# Design review: a minibinder for hydrophobic surface binding protein

The target is hydrophobic surface binding protein from Leotiomycetes.

Target sequence: MVAIKNILLFVATASALTTPLAKRTAAQILTDISTIDTNVKSLTSSANAYNGGGISNALKVQQVEQTLEKSITQAGKDANATSQLTSADSTKISNAVQSLIPDIEASIKAIENKKAQFTADGVKSVVLQDFKTLQSLTDKLADRLITIGSADIKTKAKQQKATIDADFAGGIKFFST

Starting binder sequence: SEEEKKKEKEEIIEFAKRFFKILYKEKKKAGASEEELERILELLEKFLEEAKKTDDPKEMEAILEYFMKLANQ

In silico complex, binder last:
Amino acid sequence: MVAIKNILLFVATASALTTPLAKRTAAQILTDISTIDTNVKSLTSSANAYNGGGISNALKVQQVEQTLEKSITQAGKDANATSQLTSADSTKISNAVQSLIPDIEASIKAIENKKAQFTADGVKSVVLQDFKTLQSLTDKLADRLITIGSADIKTKAKQQKATIDADFAGGIKFFST
Amino acid sequence: SEEEKKKEKEEIIEFAKRFFKILYKEKKKAGASEEELERILELLEKFLEEAKKTDDPKEMEAILEYFMKLANQ
């Protein structure tokens, strides 16, 4: 009885690890990108609502930024656990990343618009470090997605990485002065 | 709620640690004396001591702002 139960569980687990796991993991990456996009939009909203007035208000923006960092880190972990993607799944993920780009650009602009307020509240250096951390995390995620992506998507995925990297580099340059 | 207050307090403490670590690294790179670097660490320690004395996140934020201003002097 016990041996039969263990054999059935092992067979089902092995089947999930071969083909359905790879498809399930692609769906997880899509969910992770959707979560990142939600957090990017929340960061834009928090930056727009921030008008200075002390570190209490700056902390609200920082808390949302930390949640965004965690979501990018989680997406990286899930991508690292993912084997090669099909062309269909690679295209879905590339489309999700493409939709994310304008939201990232909006968030960077919203934060840049508040540079004077962040500086007056004494947290300019933290914002600068946040952009460096976000650039590093998004670069690592993008590199992994390029690696596991199908051959037909790699050129577009590299262009998407370059765009996001340049967007954060702009923010870094802006807060370095 | 008590859960929200606990989360807020943890986030304030995490931010404080990050702020003082960044300041320490910047000052060290700029050639600050060992005494100035030690003062930055002492300010963080004093903040953490004062933060333990309050359960109110708003008061904790005000205390943090005070120590951040001292660190920038």

All structures and binding effects described here are computed predictions, not laboratory measurements.

## Binder helices 1 and 3 against the target

The first variant changes binder Arg18 to Gln, Glu65 to Tyr and Met68 to Val, and is predicted to destabilize the complex greatly. In the starting design, Arg18 on helix 1 hydrogen-bonds to target Gln66, while Glu65 and Met68 on helix 3 rest against target Ile55. The variant cannot be placed reliably on the target. Disturbing both helices at once may be the cause, but no single edit can be blamed, and the starting design remains the incumbent.

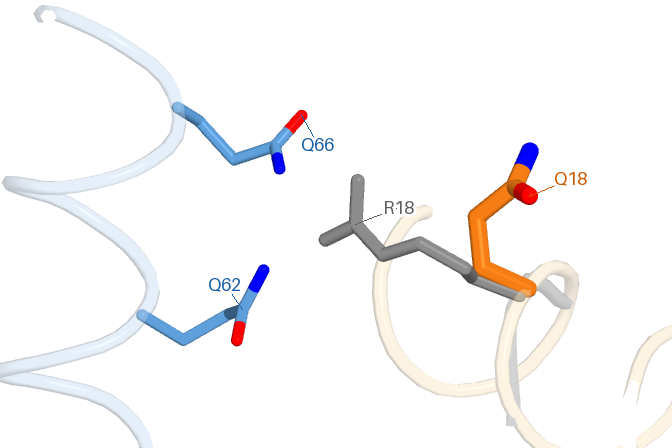
Arg18 to Gln, overlaid on the earlier pose near target Gln62 and Gln66, with the old side chain gray, the new one orange and target residues blue. The close-ups each come from a single predicted structure, whose polar contacts are dashed; only those that persist from model to model count as bonds in the text.

Changing Glu26 to Tyr, Glu61 to Leu and Leu64 to Glu is also predicted to destabilize the complex severely. In the incumbent, Glu26 grazes target Ser125, Glu61 hydrogen-bonds to target Ser56 and lies against Leu59, and binder Leu64 meets target Ile55. No dependable binding mode emerges. A charge beside the nonpolar Ile55 is a plausible cost, though the edits are not separated.

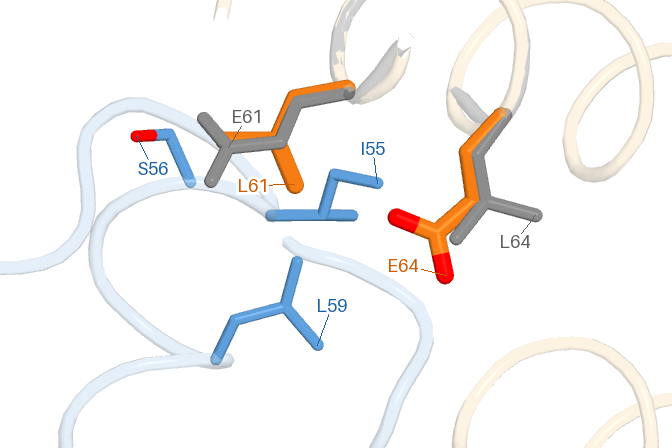
Glu61 to Leu and Leu64 to Glu, overlaid on the earlier pose, with target Ile55, Ser56 and Leu59.

Ile22 to Val, alone on helix 1, is predicted to stabilize the complex. Isoleucine sits against target Val126 and Gln129; valine, one carbon smaller, sits against Ser125 and Gln129, and binder Arg18 now reaches target Val126. The smaller branched side chain may let the helix settle more comfortably on this patch. This variant becomes the incumbent.

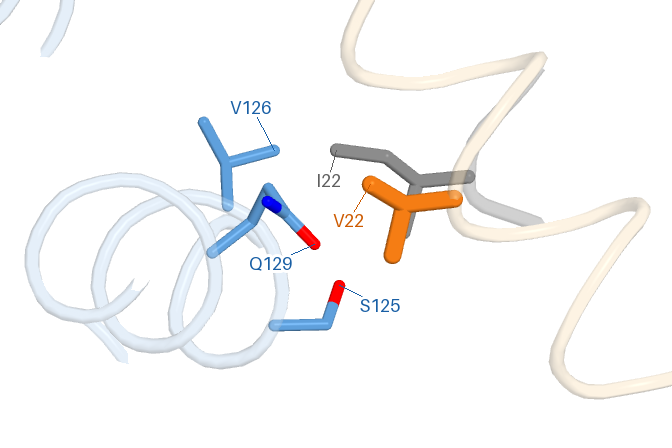
Ile22 to Val beside target Ser125, Val126 and Gln129.

## Binder Phe15 and the periphery of the interface

A large destabilization is predicted for Phe15 to Tyr, Glu26 to Lys and Leu64 to Ala together. Phe15, on helix 1, nestles among target Leu59, Gln62, Val123 and Val126. The variant binds in a different arrangement, with Tyr15 only brushing target Met1. Lys26 loses the faint contact with target Ser125, and position 64 has no lasting contact before or after. An added hydroxyl may suit the largely nonpolar site poorly, but the other edits could contribute. None is kept.

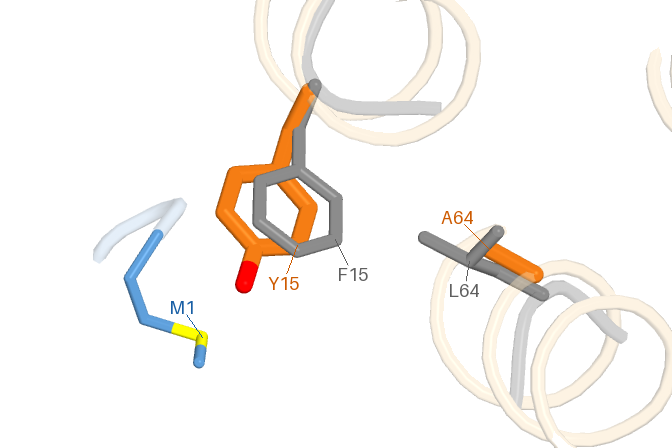
Phe15 to Tyr and Leu64 to Ala, with the old binder overlaid on the new pose and target Met1 drawn.

Lys17 to Glu on helix 1, with Lys52 to Ala on helix 2, leaves predicted stability essentially unchanged. Neither position engages the target before or after, which probably explains why even a charge reversal is tolerated. The incumbent stays.

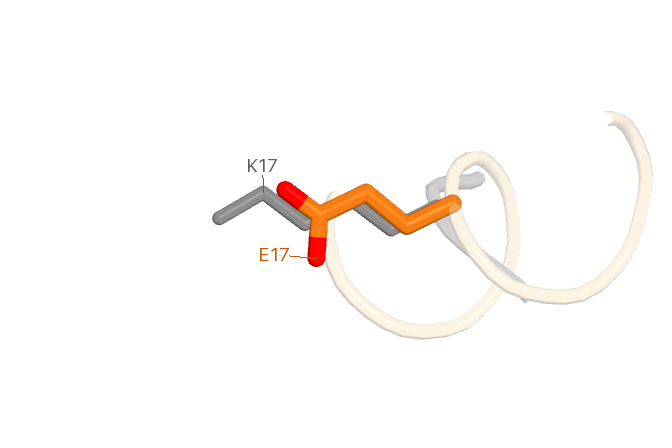
Lys17 to Glu, with no target residue near enough to draw.

The combination of Phe15 to Leu, Glu61 to Tyr and Leu64 to Trp is predicted to destabilize the complex sharply, and is dropped. Its position on the target is uncertain, so the new contacts are unknown. Leucine may be too small to span target Leu59 and the two valines as the phenyl ring does, and two bulky rings on helix 3 may crowd the area around target Ser56.

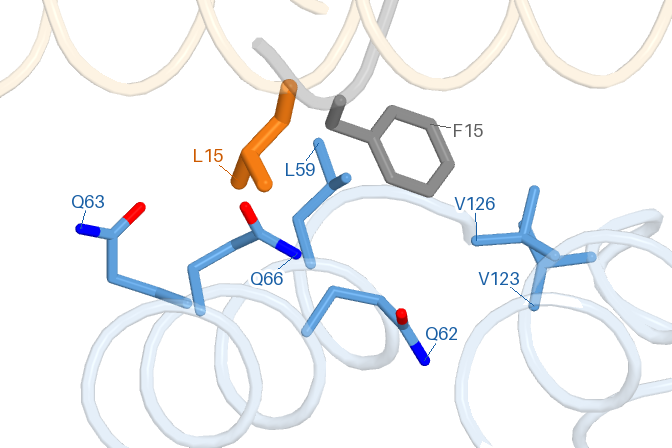
Phe15 to Leu among target Leu59, Gln62, Gln63, Gln66, Val123 and Val126.

With Lys29 to Glu on helix 1, the complex is predicted to be about as stable as before. Neither side chain holds a contact with the target. Nearby binder Glu26 gains a hydrogen bond to target Ser125, but this brings no clear benefit, and the incumbent keeps Lys29.

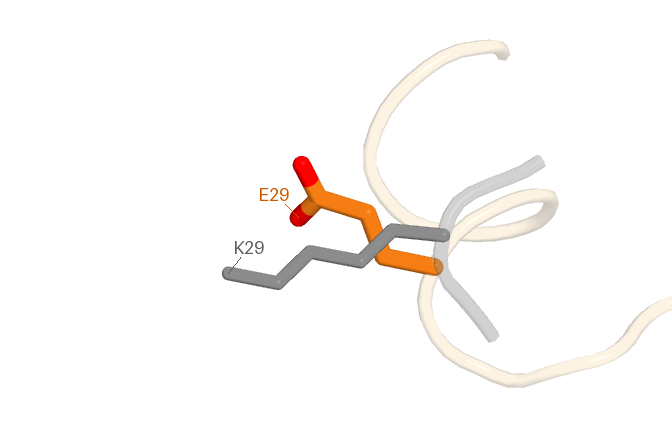
Lys29 to Glu, with no target residue within drawing range.

Pairing Ile12 to Met with Phe15 to Asn is predicted to destabilize the complex heavily. Ile12 only skims target Leu59, whereas Phe15 bridges two target helices, and the variant finds no convincing placement. Replacing that ring with a small polar amide is the likelier cause, although it is not tested alone. Both edits are discarded.

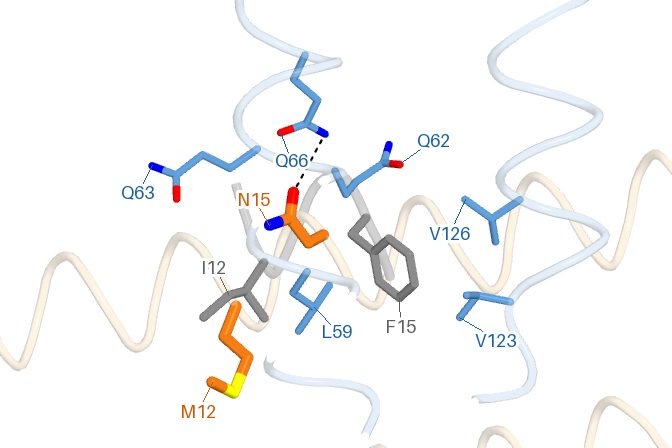
Phe15 to Asn and Ile12 to Met with target Leu59, Gln62, Gln63, Gln66, Val123 and Val126.

## Around target Ser56 and Gly122

On helix 3, Glu61 to Ile and Ala62 to Arg are together predicted to stabilize the complex. Ile61 gives up the hydrogen bond to target Ser56 and only lightly touches Ser56 and Leu59, while binder position 62 stays out of contact. The binder shifts, bringing its Phe15 onto target Ile55 and its Arg18 against target Gln66.

There are apparent costs: Arg18 leaves target Val126 and loses salt bridges to target Glu65 and Glu69, and binder Lys29 approaches the like-charged target Lys132. Fuller burial of Phe15 may outweigh them. Both edits pass into the new incumbent, with neither credited alone.

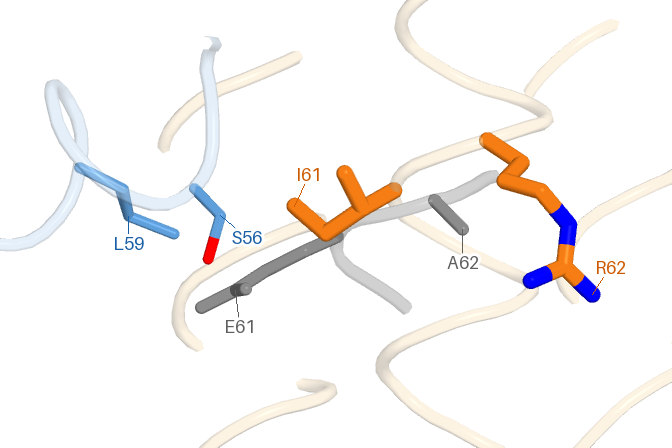
Glu61 to Ile and Ala62 to Arg with target Ser56 and Leu59.

Asn72 to Leu, near the end of helix 3, is predicted to destabilize the complex strongly. Asparagine has no regular partner on the target, and leucine just grazes target Gly122. Binder Phe15 loses target Ile55, and binder Arg18 trades its packing against target Gln66 for salt bridges to target Glu65 and Glu69, while binder Glu14 meets Gln66. The edit seems to undo part of the recent shift, and it is not adopted.

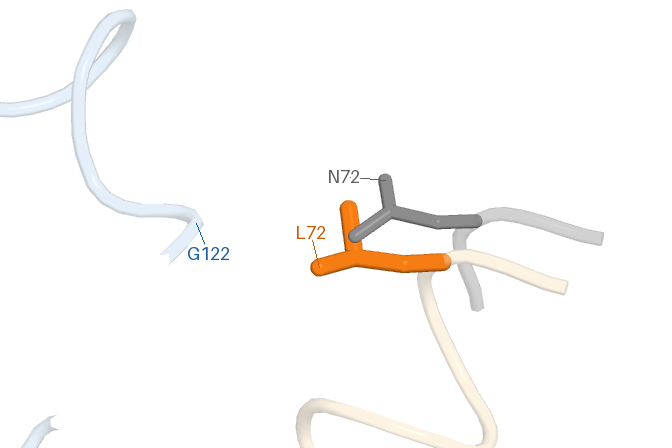
Asn72 to Leu beside target Gly122.

Lys58 to Asp together with Asn72 to Leu likewise gives a large predicted destabilization. Position 58 on helix 3 stays clear of the target, and Leu72 again hardly reaches target Gly122. Binder Arg18 gains contact with target Val126 and salt bridges to target Glu69 and Asp130. These contacts do not explain the loss, and the incumbent stands.

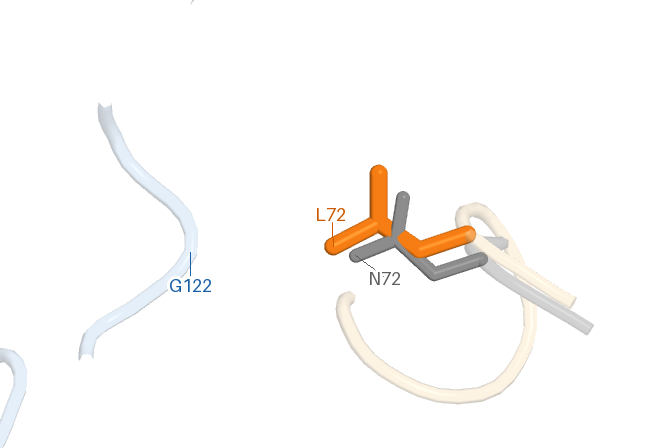
Asn72 to Leu in the Asp58 variant, with target Gly122.

Glu8 to Tyr, Leu44 to His and Asn72 to Leu are jointly predicted to stabilize the complex. None of the old side chains engages the target. Now Tyr8 on helix 1 lies against target Leu59 and Leu72 settles onto target Gly122, while His44 on helix 2 stays outside the interface. Hydrogen bonds also form from binder Glu26 to target Ser125 and from binder Glu65 to the backbone of target Ile55.

Glycine leaves backbone exposed for a leucine to cover, but the two preceding variants suggest that any benefit depends on the accompanying edits. All three are carried forward.

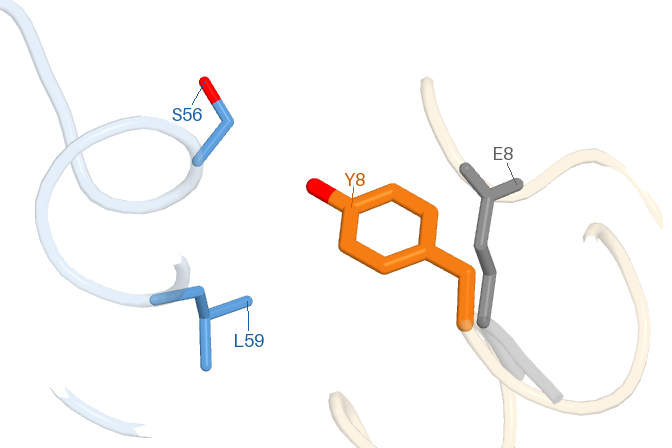
Glu8 to Tyr beside target Ser56 and Leu59.

## The nonpolar patch and its glutamine rim

For Phe19 to Tyr with Glu65 to Phe, the prediction is a greatly destabilized complex. Phe19 on helix 1 contacts target Val126, and binder Glu65 both rests on target Ile55 and hydrogen-bonds to its backbone. The variant yields no trustworthy arrangement. A phenylalanine side chain cannot make that bond, and the new hydroxyl at 19 may be hard to accommodate. Neither edit is retained.

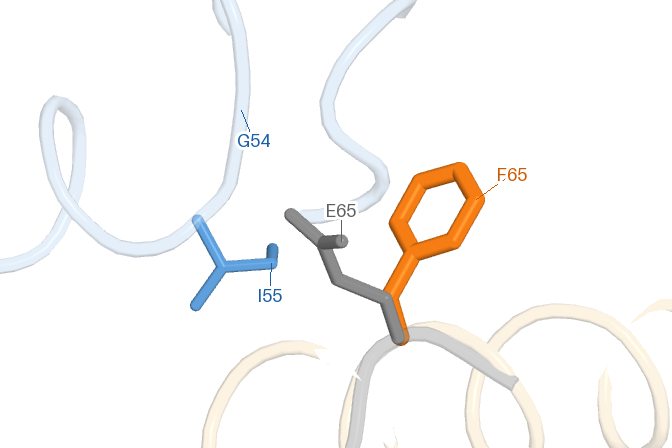
Glu65 to Phe, overlaid on the earlier pose, with target Gly54 and Ile55.

Changing Glu11 to Asp and Phe19 to Gln is predicted to destabilize the complex by a wide margin. On helix 1, Asp11 preserves the packing and hydrogen bond with target Gln63. Gln19 still meets target Val126 and adds a hydrogen bond to the backbone of Gly122, and binder Leu64 gains target Ile55. The contacts alone do not account for the result; stripping water from a polar amide may cost more than its new bond repays. The incumbent is unchanged.

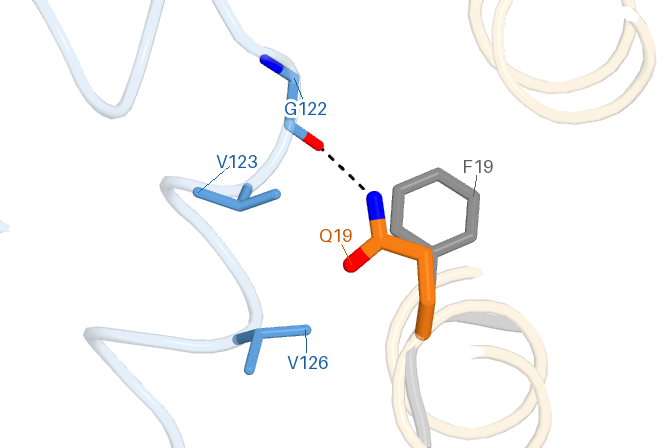
Phe19 to Gln with target Gly122, Val123 and Val126.

A variant carrying Ile12 to Val, Leu23 to Ile and Leu48 to Lys is predicted to stabilize the complex. On helix 1, position 12 still skims target Leu59, and Ile23 newly brushes target Ser125. Position 48 on helix 2 remains out of contact. Elsewhere, binder Leu64 closes onto target Ile55, and binder Lys29 is no longer near target Lys132. The gain may therefore be indirect, through better packing and less repulsion. The incumbent takes all three edits.

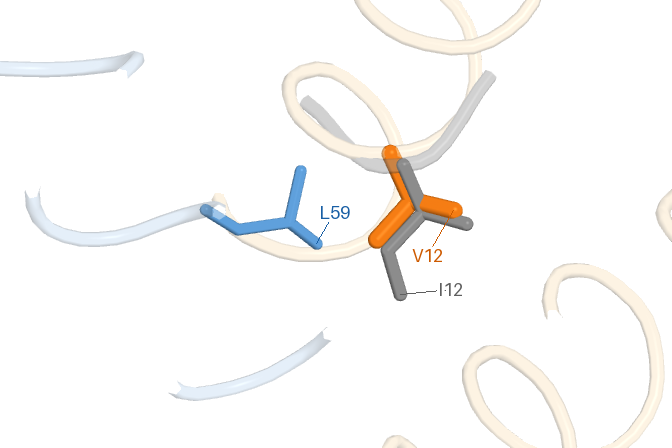
Ile12 to Val beside target Leu59.

Phe15 to Tyr, Glu65 to Asp and Leu72 to Ala are predicted to destabilize the complex severely. Tyr15 keeps the ring's other neighbors but loses target Ile55, the shorter Asp65 touches Ile55 without bonding to its backbone, and Ala72 falls short of target Gly122. Binder Arg18, Glu26 and Met68 also lose interactions with target Gln66, Ser125 and Gly122, respectively. Renewed contacts from binder Tyr8 to target Leu59 and from binder Glu11 to target Gln63 apparently cannot compensate, and the variant is set aside.

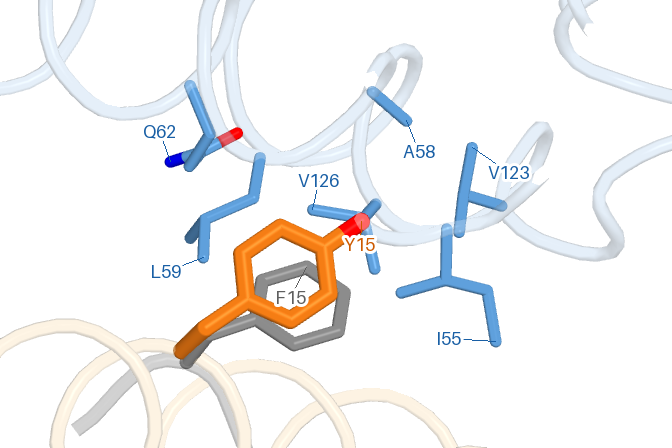
Phe15 to Tyr among target Ile55, Ala58, Leu59, Gln62, Val123 and Val126.

On its own, Leu64 to Tyr is predicted to destabilize the complex greatly. Leucine fits against target Ile55, whereas the tyrosine variant has no reliable placement. This single edit suggests that the position has little room for a long, rigid side chain with a polar tip. Leu64 stays.

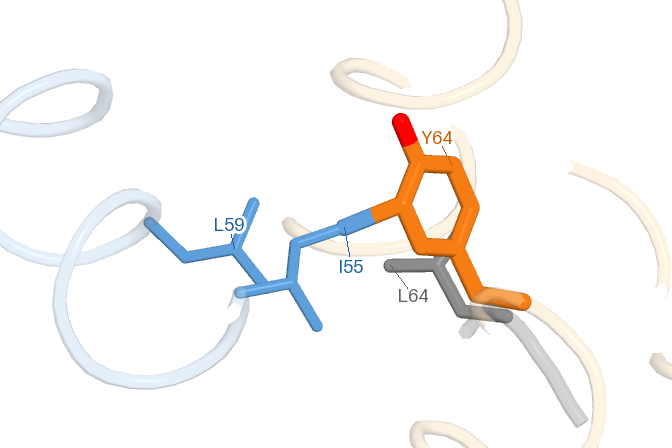
Leu64 to Tyr with target Ile55 and Leu59.

Combining Glu11 to Thr with Arg18 to Ser brings a large predicted destabilization. Where Glu11 leans on target Gln63, Thr11 contacts target Gln62, Gln63 and Gln66, hydrogen-bonding to Gln63 and making a backbone hydrogen bond with Gln66. Ser18 touches target Val126 but loses arginine's hold on Gln66. Binder Val22 and Glu26 lose their interactions with target Ser125, and binder Glu65 its bond to target Ile55. Local gains seem to come at the expense of the wider fit, and neither edit is kept.

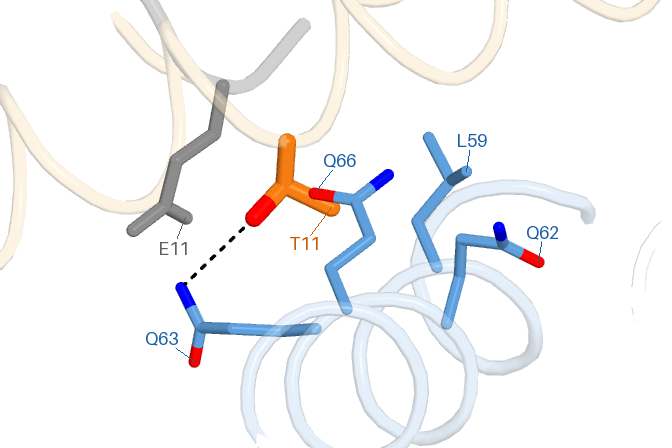
Glu11 to Thr with target Leu59, Gln62, Gln63 and Gln66.

## The whole interface

The best design overall is the remaining incumbent: SEEEKKKYKEEVIEFAKRFFKVIYKEKKKAGASEEELERILELHEKFKEEAKKTDDPKEMIRILEYFMKLALQ

It carries Glu8 to Tyr, Ile12 to Val, Ile22 to Val, Leu23 to Ile, Leu44 to His, Leu48 to Lys, Glu61 to Ile, Ala62 to Arg and Asn72 to Leu. Its interface is modelled with confidence, and the complex is predicted to be far more stable than the starting one.

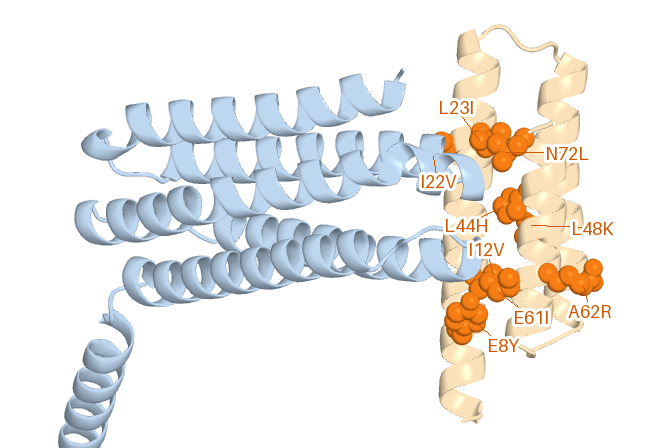
The final complex, with the target pale blue, the binder pale orange and side chains that differ from the start as orange spheres.

The predictions favor a binder that covers target Ile55, Leu59, Val123 and Val126 with closely fitting nonpolar side chains. On helix 1, Phe15 spans this patch and Phe19 adds cover over Val126. Every variant replacing either ring is predicted to be much less stable, though each includes other edits. At binder position 22, facing target Ser125 and Gln129, valine is favored over isoleucine.

On helix 3, the favored set is aliphatic: Ile61, Leu64 and Met68 surround target Ile55, while Met68 and Leu72 cover target Gly122. Leu72 is favored only in combination, having entered with Tyr8 and His44. At the rim, the best model keeps long polar side chains, with Glu11 at target Gln63, Arg18 at target Gln66, Glu26 at target Ser125 and binder Glu65 at the backbone of target Ile55.

The predictions argue against tyrosine at binder position 64 and, less directly, against smaller or more polar residues at 15 and 19, shortening Arg18, or replacing binder Glu65. They give no reason to pursue extra salt bridges or hydrogen bonds at the expense of the fit around target Ile55.